Mutating a nanobody against a plant cyclodiphosphate synthase

The target was chloroplastic 2-C-methyl-D-erythritol 2,4-cyclodiphosphate synthase from Streptophytina.

Target sequence: MATSSTQLLLSSSSLFHSQITKKPFLLPATKIGVWRPKKSLSLSCRPSASVSAASSAVDVNESVTSEKPTKTLPFRIGHGFDLHRLEPGYPLIIGGIVIPHDRGCEAHSDGDVLLHCVVDAILGALGLPDIGQIFPDSDPKWKGAASSVFIKEAVRLMDEAGYEIGNLDATLILQRPKISPHKETIRSNLSKLLGADPSVVNLKAKTHEKVDSLGENRSIAAHTVILLMKK

Starting nanobody, numbered sequentially along the chain: QVQLVETGGGLVQPGGSLRLSCTASGFNFSIRNMTWYRQAPGKQRELVAVIAADLDSTNYTDSVRGRFTISRDNTKNMVYLQMNSLKPEDTAVYYCNVFGLGSWGQGTQVTVSS

Backbone model:
Amino acid sequence: MATSSTQLLLSSSSLFHSQITKKPFLLPATKIGVWRPKKSLSLSCRPSASVSAASSAVDVNESVTSEKPTKTLPFRIGHGFDLHRLEPGYPLIIGGIVIPHDRGCEAHSDGDVLLHCVVDAILGALGLPDIGQIFPDSDPKWKGAASSVFIKEAVRLMDEAGYEIGNLDATLILQRPKISPHKETIRSNLSKLLGADPSVVNLKAKTHEKVDSLGENRSIAAHTVILLMKK
Amino acid sequence: QVQLVETGGGLVQPGGSLRLSCTASGFNFSIRNMTWYRQAPGKQRELVAVIAADLDSTNYTDSVRGRFTISRDNTKNMVYLQMNSLKPEDTAVYYCNVFGLGSWGQGTQVTVSS
Repeated sequence: MATSSTQLLLSSSSLFHSQITKKPFLLPATKIGVWRPKKSLSLSCRPSASVSAASSAVDVNESVTSEKPTKTLPFRIGHGFDLHRLEPGYPLIIGGIVIPHDRGCEAHSDGDVLLHCVVDAILGALGLPDIGQIFPDSDPKWKGAASSVFIKEAVRLMDEAGYEIGNLDATLILQRPKISPHKETIRSNLSKLLGADPSVVNLKAKTHEKVDSLGENRSIAAHTVILLMKK
Repeated sequence: QVQLVETGGGLVQPGGSLRLSCTASGFNFSIRNMTWYRQAPGKQRELVAVIAADLDSTNYTDSVRGRFTISRDNTKNMVYLQMNSLKPEDTAVYYCNVFGLGSWGQGTQVTVSS
């Protein structure tokens, strides 16, 4: 049987920022137990992600998630960016939708640049670590999962922090293929994954005017700006 | 442990049909995108079909589009490849695979010959 394609997967990919640390890398949590004054507080569990991976800390990431902002804002802004190399032999998956193309994202995951950047935007708005730290591929729970799983978890973290989506605006940057035939399907699936009204989810696609790897059909990128609202 | 077991290959005449099956175990199948690859003698493994976890969105390499259909059954942890109008150039070992898990099964041989 072919050896693990780990060697082939060592080519750069944004989803593998943690580079397969292989220990359950959940970020260390900061513990602030004694200052929890009231039950009606957000129940800000001090999720502390720890790379030390104690198994008894199955939900140790609650400490990371409980490291919620001490200053509660009625709105929070997040931004996400992701870029992946396009190579023959890989499927192209954008927003959970398989797109016809002669190449796809070279990655350890499904390479869904749109969903990755949306996750990072949500995490950023919440003040949490980035996608690679929250969802390390060293954790069997996340390794190989479709990127929609990361969206669902990011939404859960957002709800736990007391926020909901206000609106978001995402831009895909790729030279080929044309996205217009798939754009509404992608946008609709993204809205469904987020649990958001379609009127607050916008998707744009642009070429890069044949400039650099984006314009030469050698990479694909996405940007997302998101506004979260306090519930 | 991740296991992928392909079945359904065989010898078939040009124009015939086969249905390949892949039984998956050792991971949460329903949240994974699944793929079929094939490898002809002396050639590199090439992507044939993909089915996403969400919406069961599918796509195919150009040489099989319209002839092959990928599908999945999450209750049985199985992915399928229905192959119609088979041609000699479809002769290969066929493998199912899952992104990022790095494991391959033994594959199933499909031979299309007159």

All structures and binding changes here were computed by a predictive model rather than measured.

The first step changed the binder's Arg32 to Trp, in CDR1. The arginine had hydrogen-bonded to the backbone of target Lys143 and Gly144 and rested against Gly144 and Ala145. So, the Trp32 variant versus the starting design: they were predicted to bind about equally, and the start remained the current lead. Tryptophan kept the Lys143 bond and Gly144 packing but lost the rest, perhaps offset by binder Leu101 newly reaching Gly144.

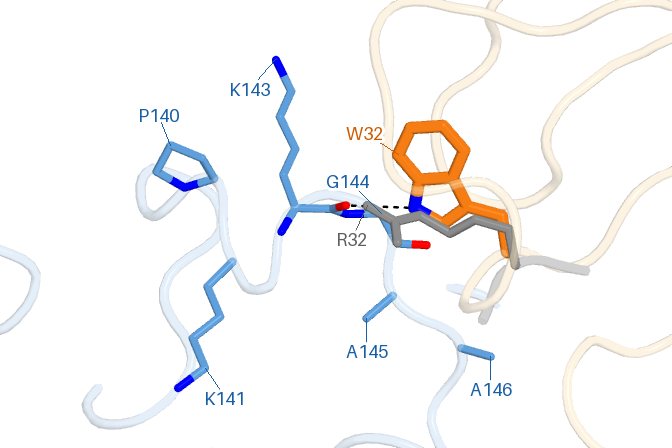
Arg32 to Trp beside target Lys143, Gly144 and Ala145, with the old side chain gray, the new one orange and target residues blue. Dashes in these pictures mark polar contacts in a single prediction; some don't hold up in repeat predictions, and the text doesn't count them.

Next came Val50 to Tyr, in CDR2, where valine lay against target Pro91 and Val98. The short version for Tyr50: much worse predicted binding, so valine stayed. The model could not place this variant reliably, leaving no contacts to read. A bulky ring may not fit where the small hydrophobic valine did.

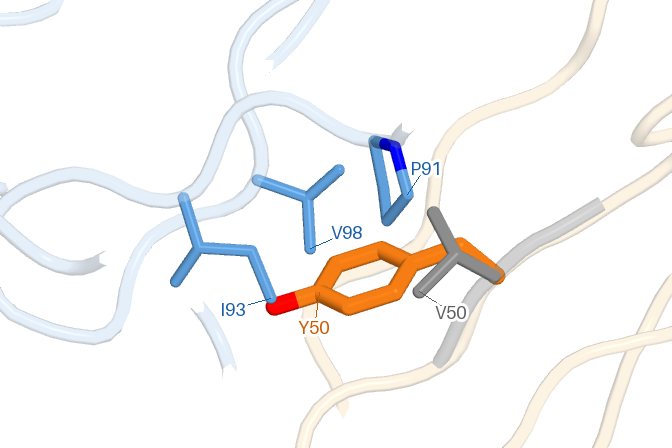
Val50 to Tyr, overlaid on the earlier pose, near target Pro91, Ile93 and Val98.

Ser57 to Lys altered a CDR2 residue that touched target Ile97 and Val98 and hydrogen-bonded to the latter's backbone. Relative to the current lead, Lys57 greatly weakened the predicted association and was dropped. Again no dependable binding mode emerged. A long, charged side chain probably suited this close approach to a hydrophobic stretch poorly.

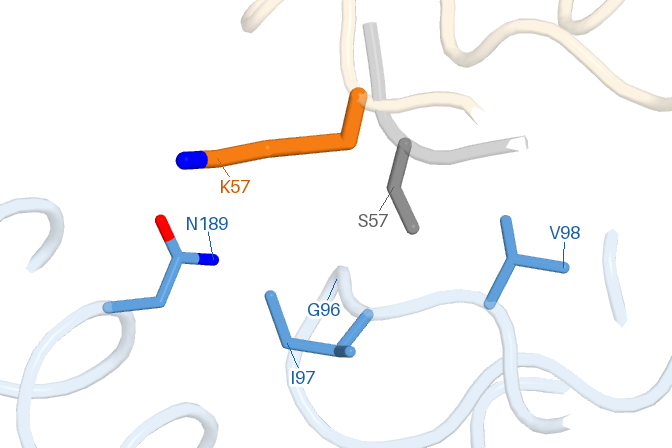
Ser57 to Lys near target Gly96, Ile97 and Val98.

The following step paired Leu101 to Val with Gly102 to Leu, in CDR3. Leu101 had leaned on target Lys143, while Gly102 had no consistent partner. The double variant was predicted to bind tighter and became the current lead. Val101 still met Lys143, and Leu102 made no lasting contact. The binder shifted, bringing its Asp54 against target Gly96 and breaking the hydrogen bond from its Tyr37 to the backbone of target Gly89. These contacts did not clearly explain the gain, and neither mutation could be credited alone.

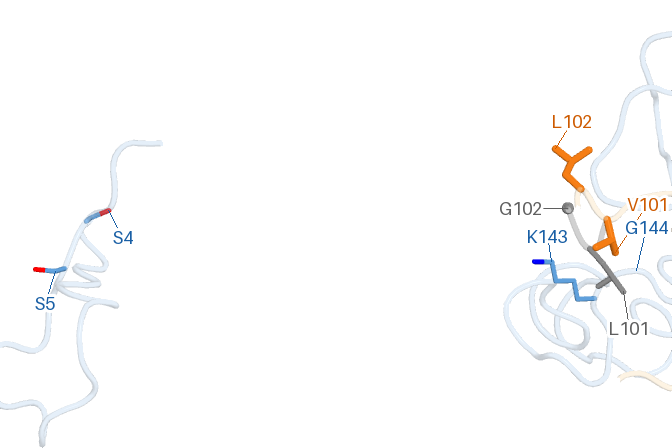
Leu101 to Val and Gly102 to Leu, with target Lys143 and Gly144.

Phe99 to Val replaced a CDR3 ring that sat against target Pro91, Ile93 and Asp110. In short, Val99 was predicted to improve binding, and it joined the current lead. Valine kept the same partners while the binder moved again. The binder's Arg32 gained hydrogen bonds to the backbone of target Pro140 and Lys141, and its Tyr37 recovered the Gly89 bond. The smaller side chain may have let the surrounding residues settle more favorably.

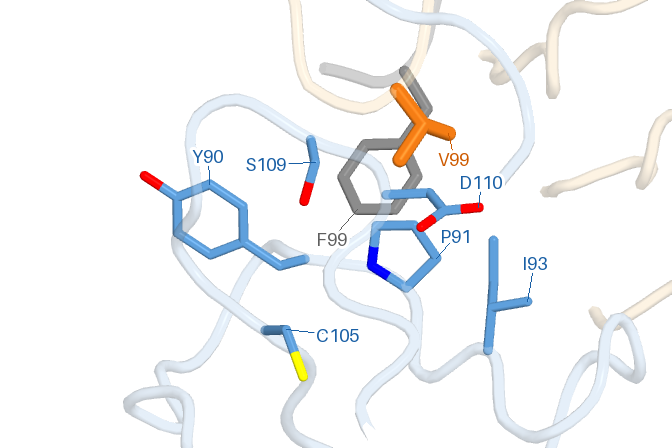
Phe99 to Val among target Pro91, Ile93 and Asp110.

Arg32 to His was then tried. By now the arginine bonded to the backbone of target Pro140, Lys141 and Lys143 and contacted Gly144 and Ala145. Relative to the current lead, His32 weakened the modelled association, so arginine stayed. In a shifted pose, histidine bonded to the backbone of Lys143, Gly144 and Ala145, but not Pro140 or Lys141. Arginine's reach may have mattered here, which would fit tryptophan having been tolerated before those more distant bonds existed.

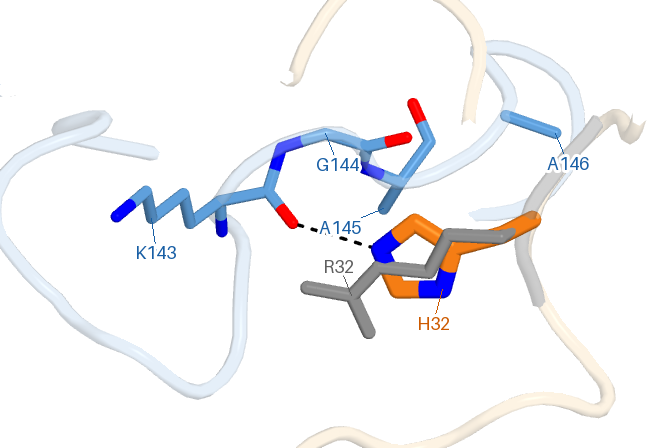
Arg32 to His near target Lys143, Gly144 and Ala145, with the old binder overlaid on the new pose.

Val50 to Ile and Leu55 to Thr came together in CDR2. Val50 had touched target Pro91 and Val98, and Leu55 the helix residue Asn189. So, this pair versus the current lead: the variant was predicted to bind far more weakly, and both mutations were discarded. The pose changed, with Ile50 adding target Ile93 and Thr55 trading Asn189 for Ile97 and a hydrogen bond to the Gly96 backbone. Crowding at position 50 would agree with the tyrosine result, but either mutation could have been responsible.

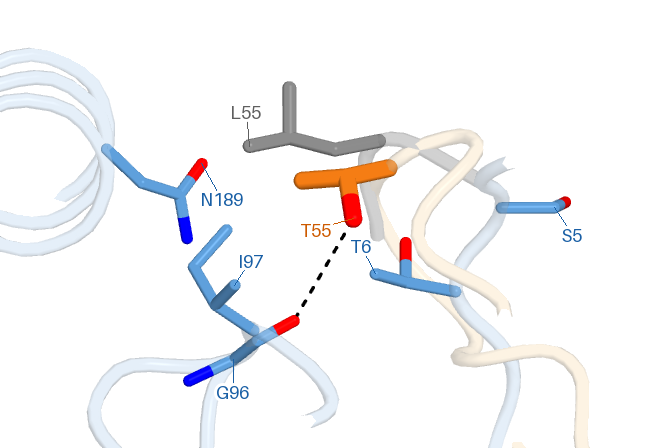
Leu55 to Thr near target Gly96, Ile97 and Asn189, with the old binder overlaid on the new pose.

Asn33 to Lys changed a CDR1 residue that lay against target Ile93 and hydrogen-bonded to Asp110. The short version for Lys33: far worse computed binding, and asparagine was retained. The model found no trustworthy arrangement for the complex. Although lysine can form a salt bridge with aspartate, it may have been too long for the space beside Asp110.

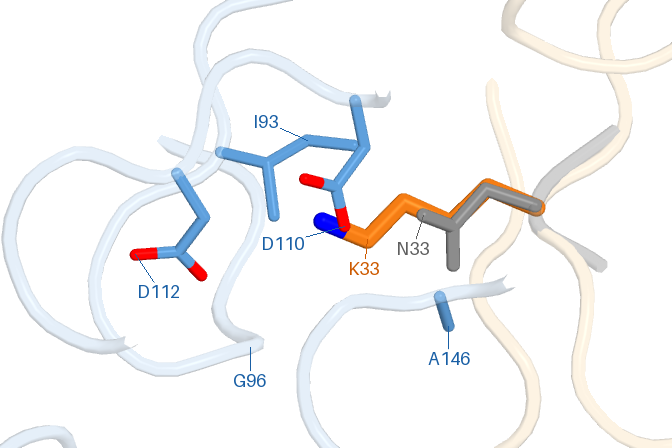
Asn33 to Lys, overlaid on the earlier pose, near target Ile93 and Asp110.

Ser57 to Asp returned to the serine that bonded to the backbone of target Val98. Compared with the current lead, Asp57 weakened the predicted association and was set aside. Aspartate kept the bond and also pressed against that valine, while binder Val99 lost target Ile93. Since lysine had also fared badly, this site seemed to prefer a small, neutral side chain over either charge.

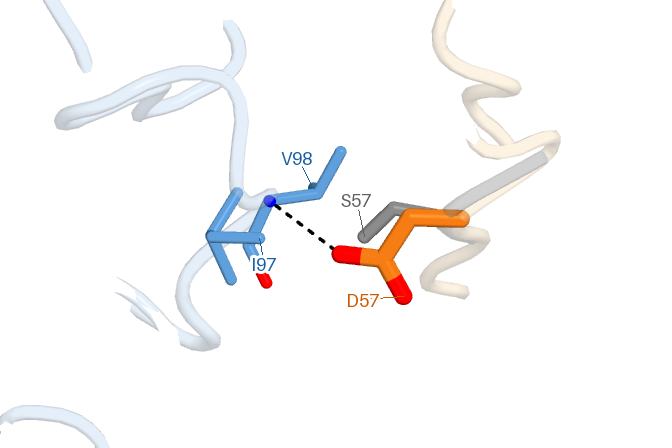
Ser57 to Asp beside target Ile97 and Val98, with the old binder overlaid on the new pose.

Ala53 to Leu enlarged a CDR2 residue that only grazed target Ala146. The Leu53 variant was predicted to bind tighter than the current lead and took its place. Leucine made firm contact with Ala146. Binder Asp54 now touched and hydrogen-bonded to target Asn189, and Ser57 regained Ile97, although Leu55 left Asn189 and Arg32 left Ala145. The longer side chain probably filled spare room, perhaps helping its neighbors into place.

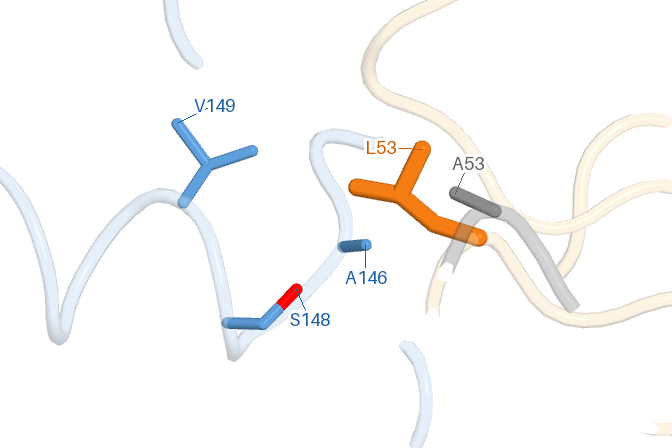
Ala53 to Leu near target Ala146, Ser148 and Val149.

Gly100 to Ile added a side chain in CDR3, where glycine had only brushed target Ala107, His108 and Ser109. Put briefly, Ile100 was predicted to worsen binding, so glycine stayed. Isoleucine contacted target His108, Ser109 and Gly144, and binder Arg32 regained Ala145. However, the binder's Tyr37 lost its Gly89 bond, its own Val98 left Gly144, and its Val99 left Ile93. The added bulk, or the loss of glycine's flexibility, may have displaced these residues.

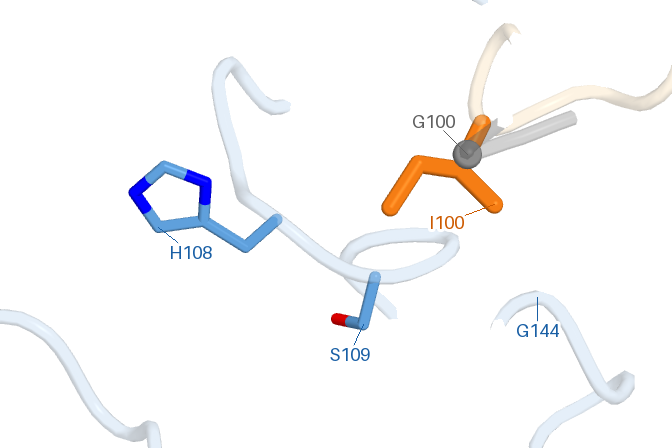
Gly100 to Ile near target His108, Ser109 and Gly144, with the old binder overlaid on the new pose.

Thr58 to Ile involved a CDR2 residue in marginal contact with target Val98. Relative to the current lead, Ile58 left the predicted association essentially unaltered, and threonine was kept. Isoleucine was equally peripheral, so its greater hydrophobicity probably had little to act on.

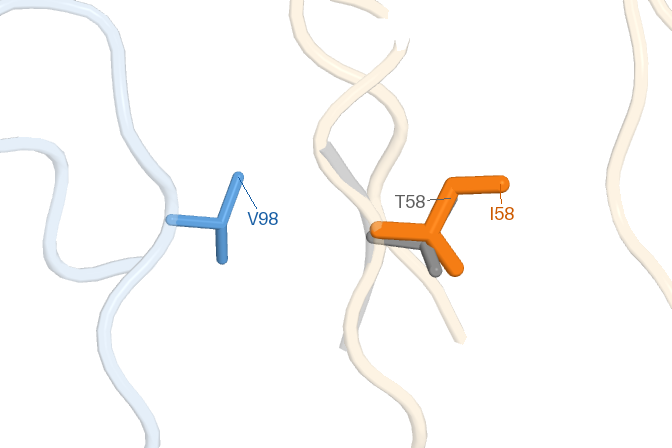
Thr58 to Ile near target Val98.

Leu53 to Arg exchanged the binder leucine that rested on target Ala146. So, the Arg53 variant versus the current lead: they were expected to bind about the same, and leucine stayed. Arginine kept Ala146, reached target Val149 and hydrogen-bonded to Ser148. Its hydrocarbon stem probably stood in for leucine, while the cost of shedding water from its charged tip may have cancelled the extra contacts.

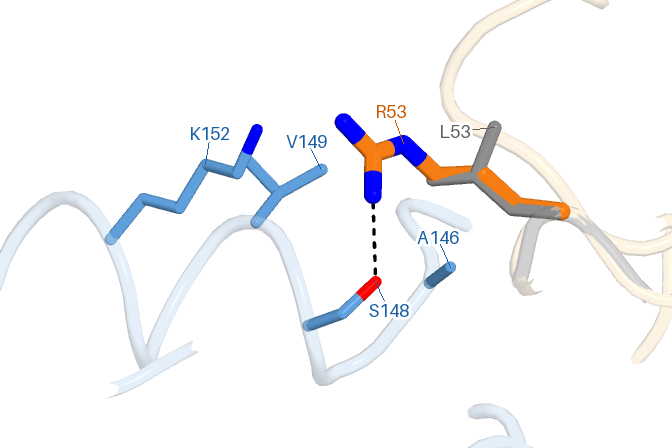
Leu53 to Arg near target Ala146, Ser148 and Val149.

Asn33 to Tyr replaced the binder asparagine that now touched target Ile93 and Ala146 and still bonded to Asp110. The short version for Tyr33: worse predicted binding, and it was not adopted. Tyrosine contacted the same residues, but its hydrogen bond went to the backbone of target Gly96. Binder Arg32 regained Ala145, while Asp54 lost Gly96 and its bonds to target Ser148 and Asn189. As with lysine, a larger residue apparently suited this site poorly.

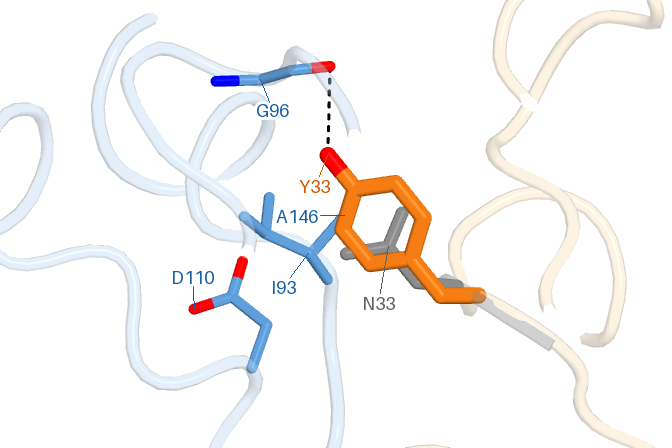
Asn33 to Tyr among target Ile93, Gly96, Asp110 and Ala146.

The best design overall carried Ala53 to Leu, Phe99 to Val, Leu101 to Val and Gly102 to Leu. It was predicted to bind far better than the start, with a confidently modelled interface.

Final sequence: QVQLVETGGGLVQPGGSLRLSCTASGFNFSIRNMTWYRQAPGKQRELVAVIALDLDSTNYTDSVRGRFTISRDNTKNMVYLQMNSLKPEDTAVYYCNVVGVLSWGQGTQVTVSS

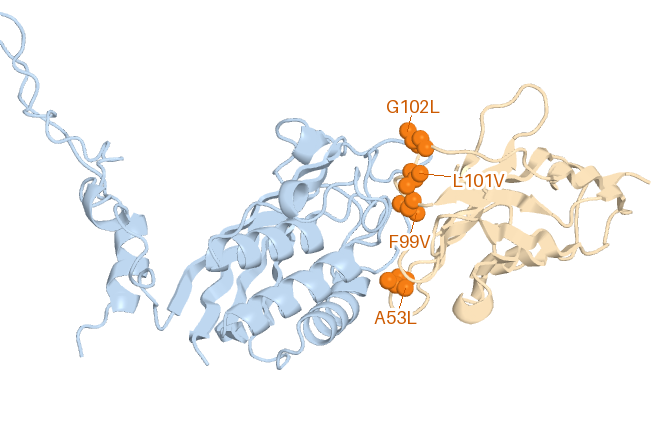
The final complex, with the target pale blue, the binder pale orange and side chains that differ from the start as orange spheres.

The predictions favored compact side chains against the target loop running from Pro91 to Val98: valine at binder positions 50 and 99, and a small, neutral serine at 57 bonding to the backbone. Binder Tyr37, Leu47, Leu55 and Asn59 also lined this region. The preferred polar contacts came from binder Asn33 to target Asp110, and from a long Arg32 to the backbone of Pro140 and Lys143. Binder Ile31 paired backbones with target Ala146, and Asp54 bonded to Ser148 and Asn189, though neither was varied. Position 53 favored enough length to cover Ala146, with leucine or arginine serving equally, while Val101 and Leu102 were supported only as a pair.

The predictions argued against bulk at binder positions 33, 50 and 100, charge at 57, histidine at 32, and combining Ile50 with Thr55. Throughout, a mutation's new contacts had to be weighed against those its neighbors gained or lost.